A tryptophan on a surface loop was the landmark of this site on the ribonuclease VapC from Actinomycetes. Nearby lay helices bearing both nonpolar and charged side chains, and a short loop with two asparagines.

Target sequence: MIATVLDTGPVVAALNANDRRHAECASLPVSLKGRRLLPSPVLTEVCWLLERWPEAEAPFLEQVARGTFELVRLTSADLNRMAELVRRYADFPFGSVDASVIAIAERFRVDRVATIDRRHFSVVRPSHVPALTLLP

Starting minibinder, 87 residues: MSRLRSAEIRREGRRVIIRLRGGAVEVIEAFSRLVKREPPSIQFFLFVDGDLITIIVAPRPGAEEALERIRRELAEAIEYLLRLARQ

Here is the predicted structure of the unmutated complex.
Amino acid sequence: MIATVLDTGPVVAALNANDRRHAECASLPVSLKGRRLLPSPVLTEVCWLLERWPEAEAPFLEQVARGTFELVRLTSADLNRMAELVRRYADFPFGSVDASVIAIAERFRVDRVATIDRRHFSVVRPSHVPALTLLP
Amino acid sequence: MSRLRSAEIRREGRRVIIRLRGGAVEVIEAFSRLVKREPPSIQFFLFVDGDLITIIVAPRPGAEEALERIRRELAEAIEYLLRLARQ
């Protein structure tokens, strides 16, 4: 299966042209092949970052509603796995939104993650592959 | 790969909305250059849905006077890209 799990950073950077990382992320919506998996905590975090800009938040929600980004809800198993990750990487620390990206990647057996936080995602050891492929 | 096939630009109050089909690479590249020329008080949002690109130009409060200039410059750039696509 060709798919990518999306972290918050690239989603915001791609849609907000004033973002410092926009140039790196702007082509991701065009270049990503297959499914674009959006963990539900990532949806919430993107919306929180856009709340003062209804002009951006509303069209983003519409993109998710029509499947441009595939909303993935968390299961009880995902939440248990996220708790394990948070405990394991407590000194880092590794937040629960980041943990949801890993848990979804593991459940769907996806090795590709879109993130601008390479330090966080390069250190984590996922259960399903030797290492994640980080994009951009 | 895909050429720009159509474009629509309109002003809605304090915003300019552009809808483009096709030509995503050319549009994103041109858009990037435009954003760099504008002060950060002019907010630009980009949404890509398959071959449909939506651009929203939303100046921060106090920067509204630039919006008509930006609309005209975008309209001219869009017409140029459409003429190139017909070649």
């Amino acid at each position: 299966m060709i798919a990518t799990v999306l972290d918050t950073g690239p989603v915001v950077a791609a849609l907000n042209a004033n973002d410092r990382r926009h140039a790196e992320c702007a082509s991701l919506p065009v270049s990503l092949k297959g499914r674009r998996l959006l963990p539900s905590p990532v949806l919430t975090e993107v919306c929180w970052l856009l709340e003062r800009w209804p002009e951006a938040e509303a069209p983003f929600l519409e993109q998710v509603a029509r499947g441009t980004f595939e909303l993935v809800r968390l299961t009880s198993a995902d939440l248990n796995r996220m708790a394990e990750l948070v405990r394991r990487y407590a000194d880092f620390p590794f937040g629960s939104v980041d943990a949801s990206v890993i848990a979804i990647a593991e459940r769907f057996r996806v090795d590709r993650v879109a993130t601008i936080d390479r330090r966080h995602f390069s250190v984590v050891r996922p259960s399903h592959v030797p290492a994640l492929t980080l994009l951009p | 790969m895909s050429r720009l096939r159509s474009a629509e630009i309109r002003r809605e109050g304090r915003r300019v909305i552009i809808r483009l089909r096709g030509g995503a690479v050319e549009v994103i590249e041109a858009f990037s250059r435009l954003v760099k020329r504008e002060p950060p008080s002019i907010q630009f949002f980009l949404f890509v849905d398959g071959d449909l690109i939506t651009i929203i130009v939303a100046p921060r409060p106090g920067a509204e006077e630039a919006l008509e200039r930006i609309r005209r410059e975008l309209a001219e750039a869009i017409e140029y890209l459409l003429r190139l696509a017909r070649q």

Nothing here was measured: all structures and effects on binding were predicted by computation.

In the starting model, the binder's third strand formed backbone hydrogen bonds with target L15 and A17. Binder Q43 and F45 leaned on the tryptophan, target W53, while binder F47 and D49 lay against the helix carrying target Q63. Each trial applied mutations to the current lead, the best binder up to that point, and was compared with it.

## Trial 1: R15M/Q43V

R15M/Q43V underperformed the starting design in silico by a wide margin. Binder R15 had rested against target E55, and binder Q43 against target W53. Both became nonpolar, removing a positive charge near the glutamate and an amide near the asparagine loop. The variant could not be placed reliably, so the cause remained uncertain.

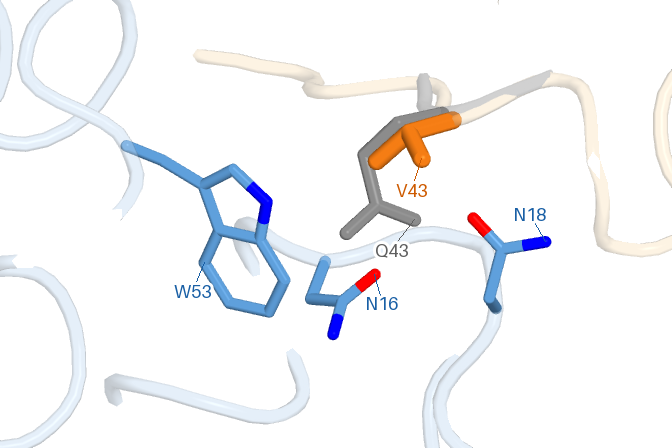
Q43V beside target N16, N18 and W53, with the old side chain gray, the new one orange and target residues blue. Only one of the repeated predictions is pictured each time, with dashes for its possible hydrogen bonds; the discussion ignores those that don't recur across predictions.

## Trial 2: R15E/I28V/I42K/L46F

R15E/I28V/I42K/L46F also greatly underperformed in silico, and gave no dependable binding geometry. The charge reversal at binder position 15 plausibly repelled target E55. Binder L46, whose backbone had paired with target L15, became bulkier as well. Binder I28 and I42 had only grazed the target.

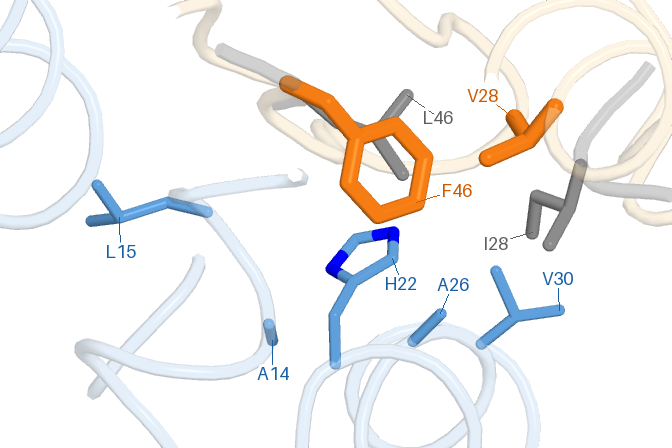
L46F and I28V with target A14, L15, H22, A26 and V30.

## Trial 3: V35W/P40Q/F44H/D49Q

With V35W/P40Q/F44H/D49Q, the design fell far behind in silico. Binder V35 had touched target A17, and the backbone of binder F44 had bonded to target A17 and N18. Binder D49 had formed a salt bridge with target R66, which neutral glutamine cannot reproduce. Without a trustworthy model of the new complex, no single mutation could be blamed.

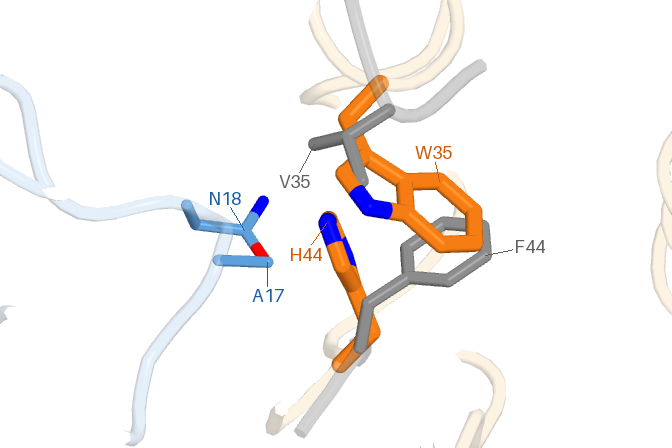
F44H and V35W near target A17 and N18.

## Trial 4: R15K/A58I

R15K/A58I outperformed the starting design in silico and became the current lead. Binder A58 had made no lasting contact, whereas isoleucine reached target W53 and E55. Binder K15 kept the positive charge but only brushed target E55. The added packing was a likely benefit, although the mutations were not tested separately.

Elsewhere, binder Q43 gained hydrogen bonds to target N16 and N18, binder I28 met target A26, and binder A24 lost contact with target V30.

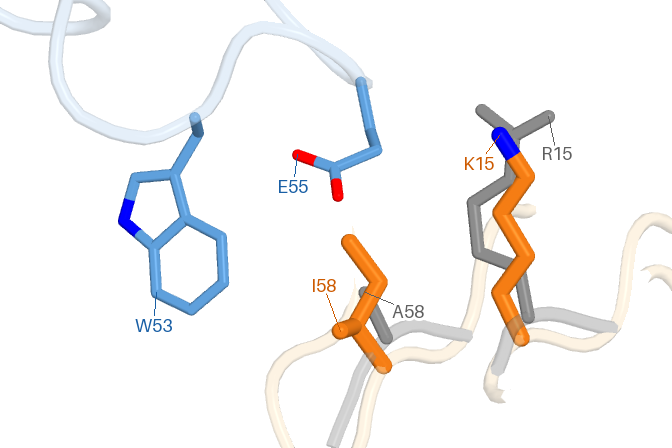
A58I and R15K with target W53 and E55.

## Trial 5: Q43N/F45Q/L46M/D49L

Q43N/F45Q/L46M/D49L underperformed the current lead heavily in silico. The binder sat differently, with the backbone of its residue 46 paired to target A17 instead of L15. Binder Q45 took over the hydrogen bonds to target N16 and N18, while binder N43 disengaged. Binder L49 found nonpolar contacts but lost the aspartate's bonds to target Q63, R66 and T68. Rearranging the strand's polar and nonpolar pattern probably changed its alignment.

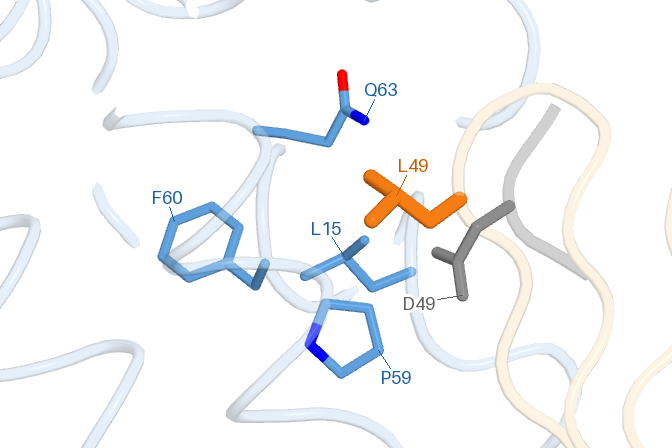
D49L with target L15, P59, F60 and Q63, the old binder overlaid on the new pose.

## Trial 6: F45L/R60F

In silico, F45L/R60F underperformed the current lead. Binder L45 still touched target W53 and A56, but traded target N16 for L15 and E55. Binder R60 had lain against target W53, and its replacement found no stable partner. Binder Q43 also lost its hydrogen bonds, and binder F47 its contact with target F60. Poorer packing around the tryptophan may have contributed.

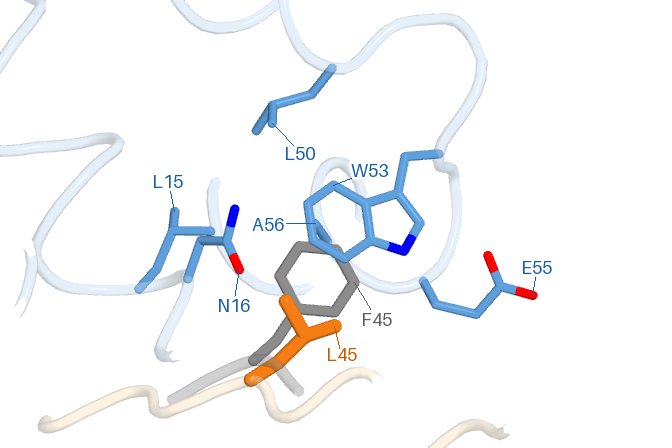
F45L among target L15, N16, L50, W53, E55 and A56.

## Trial 7: V25L/R60E

V25L/R60E outperformed the current lead in silico, and both mutations were carried forward. Binder R60 had sat near another positive residue, target R52. Glutamate turned that pairing into a salt bridge and, unlike the earlier phenylalanine, stayed against target W53. Binder L25 added a contact with target V30. Together these gains apparently outweighed the loss of binder Q43's hydrogen bonds and of binder L46's contact with target H22.

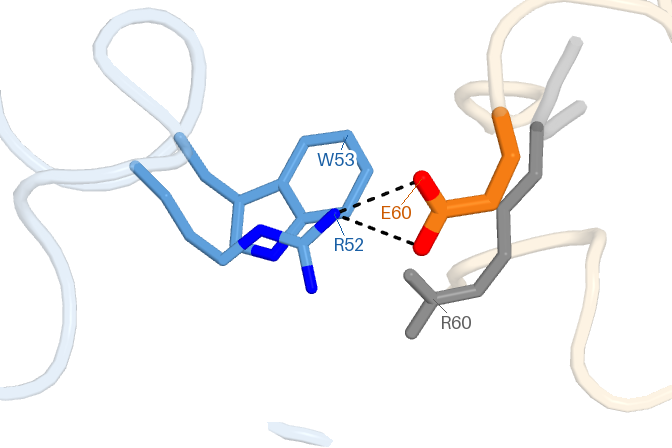
R60E beside target R52 and W53.

## Trial 8: I18V/L46M/V48I/A77M

The I18V/L46M/V48I/A77M variant outperformed the current lead in silico and replaced it. Binder M46 kept the backbone bond to target L15, and its flexible side chain reached target H22. Binder I48 kept its backbone bond to target Q63 while its packing moved from target P29 to V30. Binder I28 also gained a contact with target A23. Since binder positions 18 and 77 had no consistent target contact, a better fit along the strand was the simplest inference.

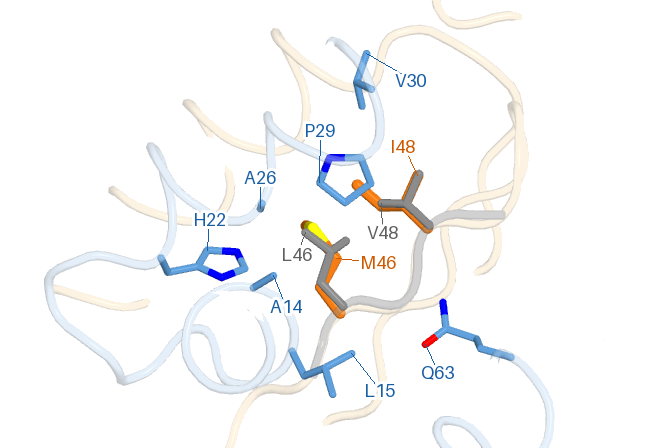
V48I and L46M with target L15, H22, P29, V30 and Q63.

## Trial 9: K15V/L25R/F45E/I58R

K15V/L25R/F45E/I58R underperformed severely in silico, with no reliable placement on the target. Binder F45 and I58 had both covered target W53, and both became charged. The cost of stripping water from charged groups could explain the result, though the other two mutations may have contributed.

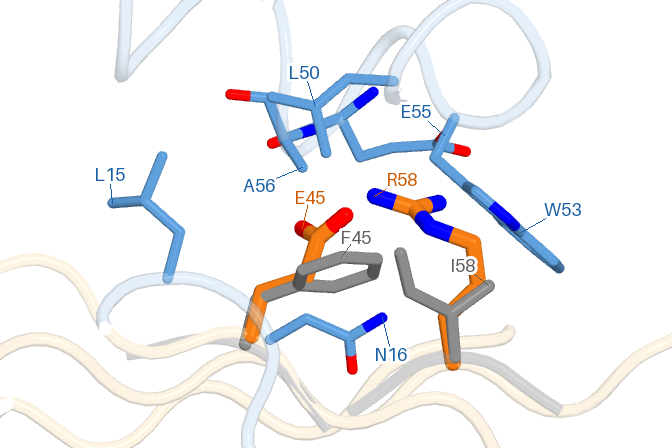
F45E and I58R, overlaid on the earlier pose, near target N16, W53, E55 and A56.

## Trial 10: I42M/I56L

I42M/I56L roughly matched the current lead in silico and was not kept. Binder residue 42 bonded to target N18 through its backbone, which methionine preserved. Binder L56 sat more closely against target E55 and A56 than isoleucine had, but the extra contact brought no predicted advantage.

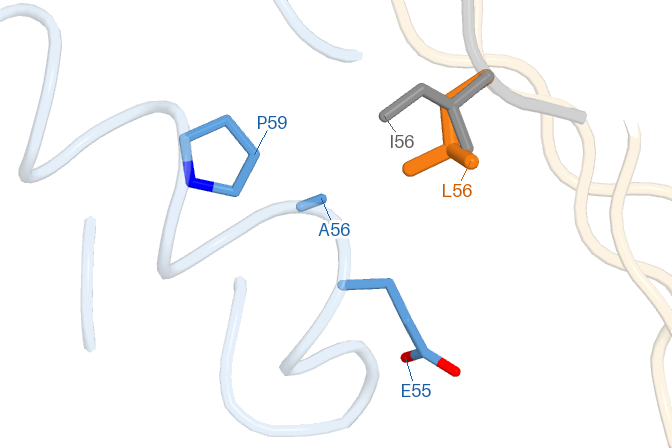
I56L with target E55, A56 and P59.

## Trial 11: F45N/F47Y

F45N/F47Y markedly underperformed in silico and yielded no convincing complex. Binder F45 had contacted target N16, W53 and A56, while binder F47 had nestled among target L15, A56, P59, F60 and Q63. Asparagine removed one aromatic ring, and tyrosine added a hydroxyl to the other in largely nonpolar surroundings. Either could have been costly.

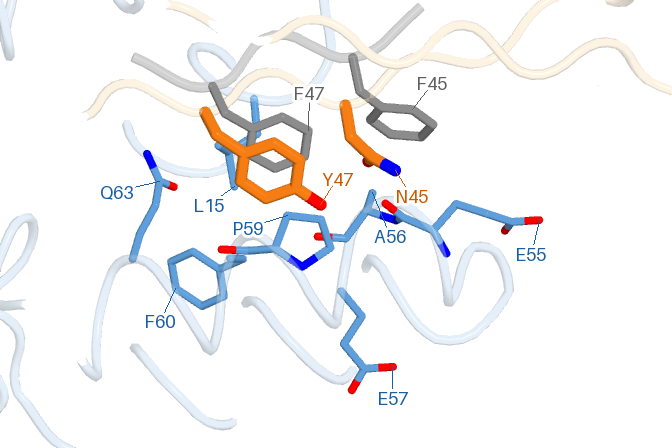
F47Y and F45N, overlaid on the earlier pose, with target L15, A56, P59, F60 and Q63.

## Trial 12: L4V/I70V

L4V/I70V made little difference in silico, so the current lead stood. Neither binder position engaged the target before or after, and the smaller side chains appeared to be tolerated.

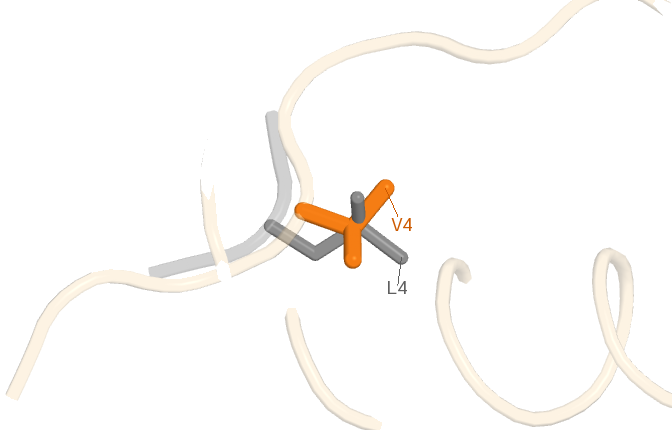
L4V, with no target residue near enough to be drawn.

## Trial 13: Q43N/M46F/I48N/D49S

By a large margin, Q43N/M46F/I48N/D49S underperformed in silico. Binder residues 43, 46 and 48 retained their contacts, and the latter two even reached target A26. Binder S49, however, kept only the hydrogen bond to target T68, losing target Q63 and the R66 salt bridge. Binder F47 also parted from target Q63. These losses suggested that the aspartate mattered, although placing polar binder N48 against target V30 may also have hurt.

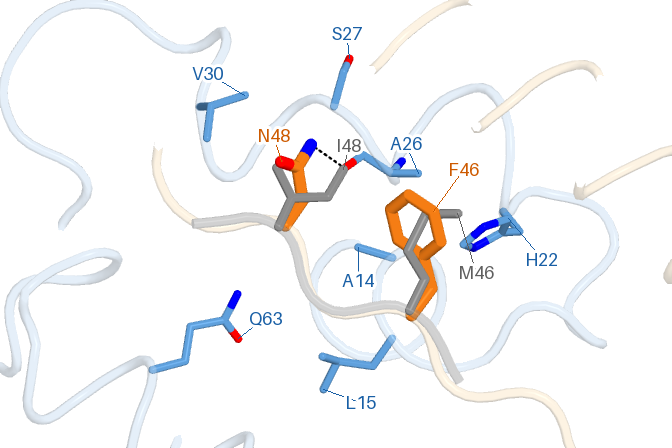
I48N and M46F with target L15, H22, A26, V30 and Q63.

## Trial 14: I53T/I56L

I53T/I56L performed about level with the current lead in silico and was set aside. Binder position 53 stayed out of the interface, and binder L56 again leaned on target E55. As in trial 10, leucine and isoleucine seemed interchangeable there.

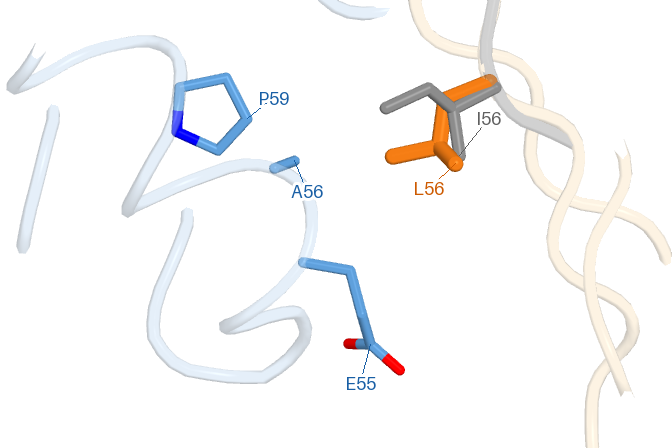
I56L beside target E55, A56 and P59.

## Trial 15: V35I/F47N

V35I/F47N strongly underperformed in silico. Binder I35 touched target A17 just as valine had. Binder N47 gave up the ring's contacts with target L15, A56, P59 and F60. It formed a hydrogen bond to target Q63, but binder D49 lost its own bond to that residue. The vacated hydrophobic patch was the most likely cause.

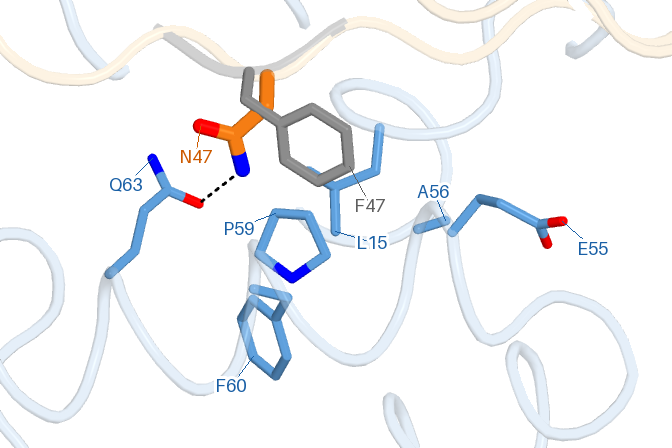
F47N with target L15, A56, P59, F60 and Q63.

## Trial 16: V35W/F45V/M46W/F47L

The combination V35W/F45V/M46W/F47L underperformed greatly in silico. The smaller binder V45 no longer reached target W53, and binder L47 lost target L15, A56 and F60. Bulky binder W46 spread over target A14, L15, P29 and V30. The binder shifted and gained some contacts elsewhere, but lost its backbone pairing with target L15 and A17. Every replacement was hydrophobic, so size and shape seemed to matter too.

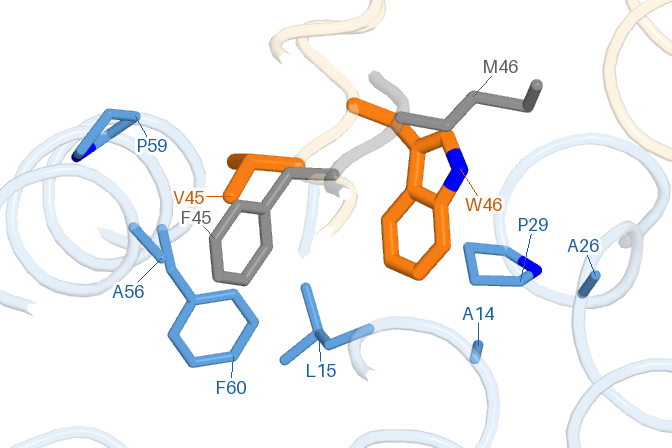
M46W and F45V with target A14, L15, P29, A56 and P59, the old binder overlaid on the new pose.

## Trial 17: K15L/S32A/F45Y/F47R

K15L/S32A/F45Y/F47R underperformed steeply in silico, leaving the binder's position unresolved. Binder K15 and S32 had only skimmed the target, whereas both phenylalanines had packed against it. Arginine was probably a poor partner for the nonpolar patch around target F60, though its effect was not isolated.

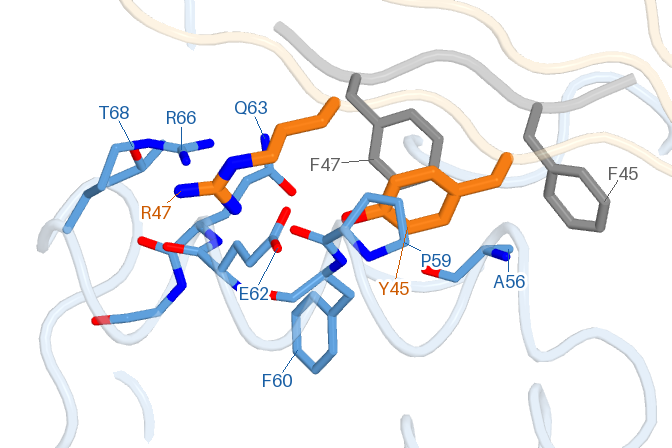
F47R and F45Y, overlaid on the earlier pose, near target A56, P59, F60, Q63 and R66.

## What the predictions favored

The best design came from trial 8 and far outperformed the start in silico. It carried R15K/I18V/V25L/L46M/V48I/A58I/R60E/A77M.

Final sequence: MSRLRSAEIRREGRKVIVRLRGGALEVIEAFSRLVKREPPSIQFFMFIDGDLITIIVIPEPGAEEALERIRRELAEMIEYLLRLARQ

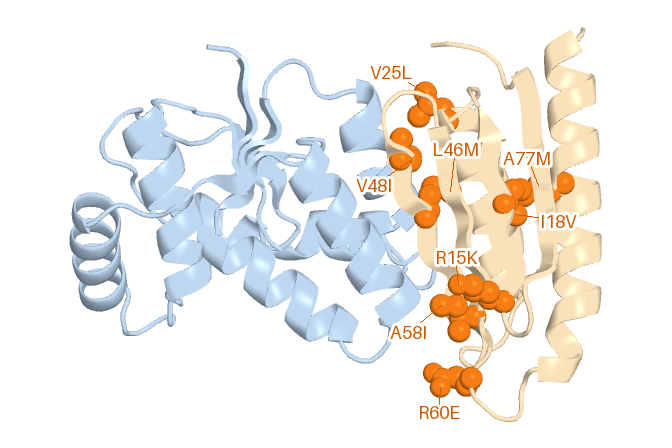
The final complex, with the target pale blue, the binder pale orange and side chains that differ from the start as orange spheres.

The final interface was modelled with confidence and centered on the binder's third strand, where F44 and M46 paired through their backbones with target A17 and L15. The predictions favored phenylalanine at binder position 45, against target W53, and at binder position 47, among target L15, A56, P59 and F60. They also favored aspartate at binder position 49, facing target Q63, R66 and T68.

Around that core, they favored medium-sized nonpolar side chains: binder M46 by target H22, binder I48 by target V30, and binder I58 on target W53. Every lead kept a positive charge at binder position 15. Support for binder L25 and E60 was less direct, since their new contacts were not among those of the final interface.

Most changes came in groups, so these preferences were inferences. Taken together, the predictions favored preserving the strand's alignment and adding packing beside it, while avoiding smaller, polar or charged replacements for binder F45 and F47 and neutral replacements for binder D49.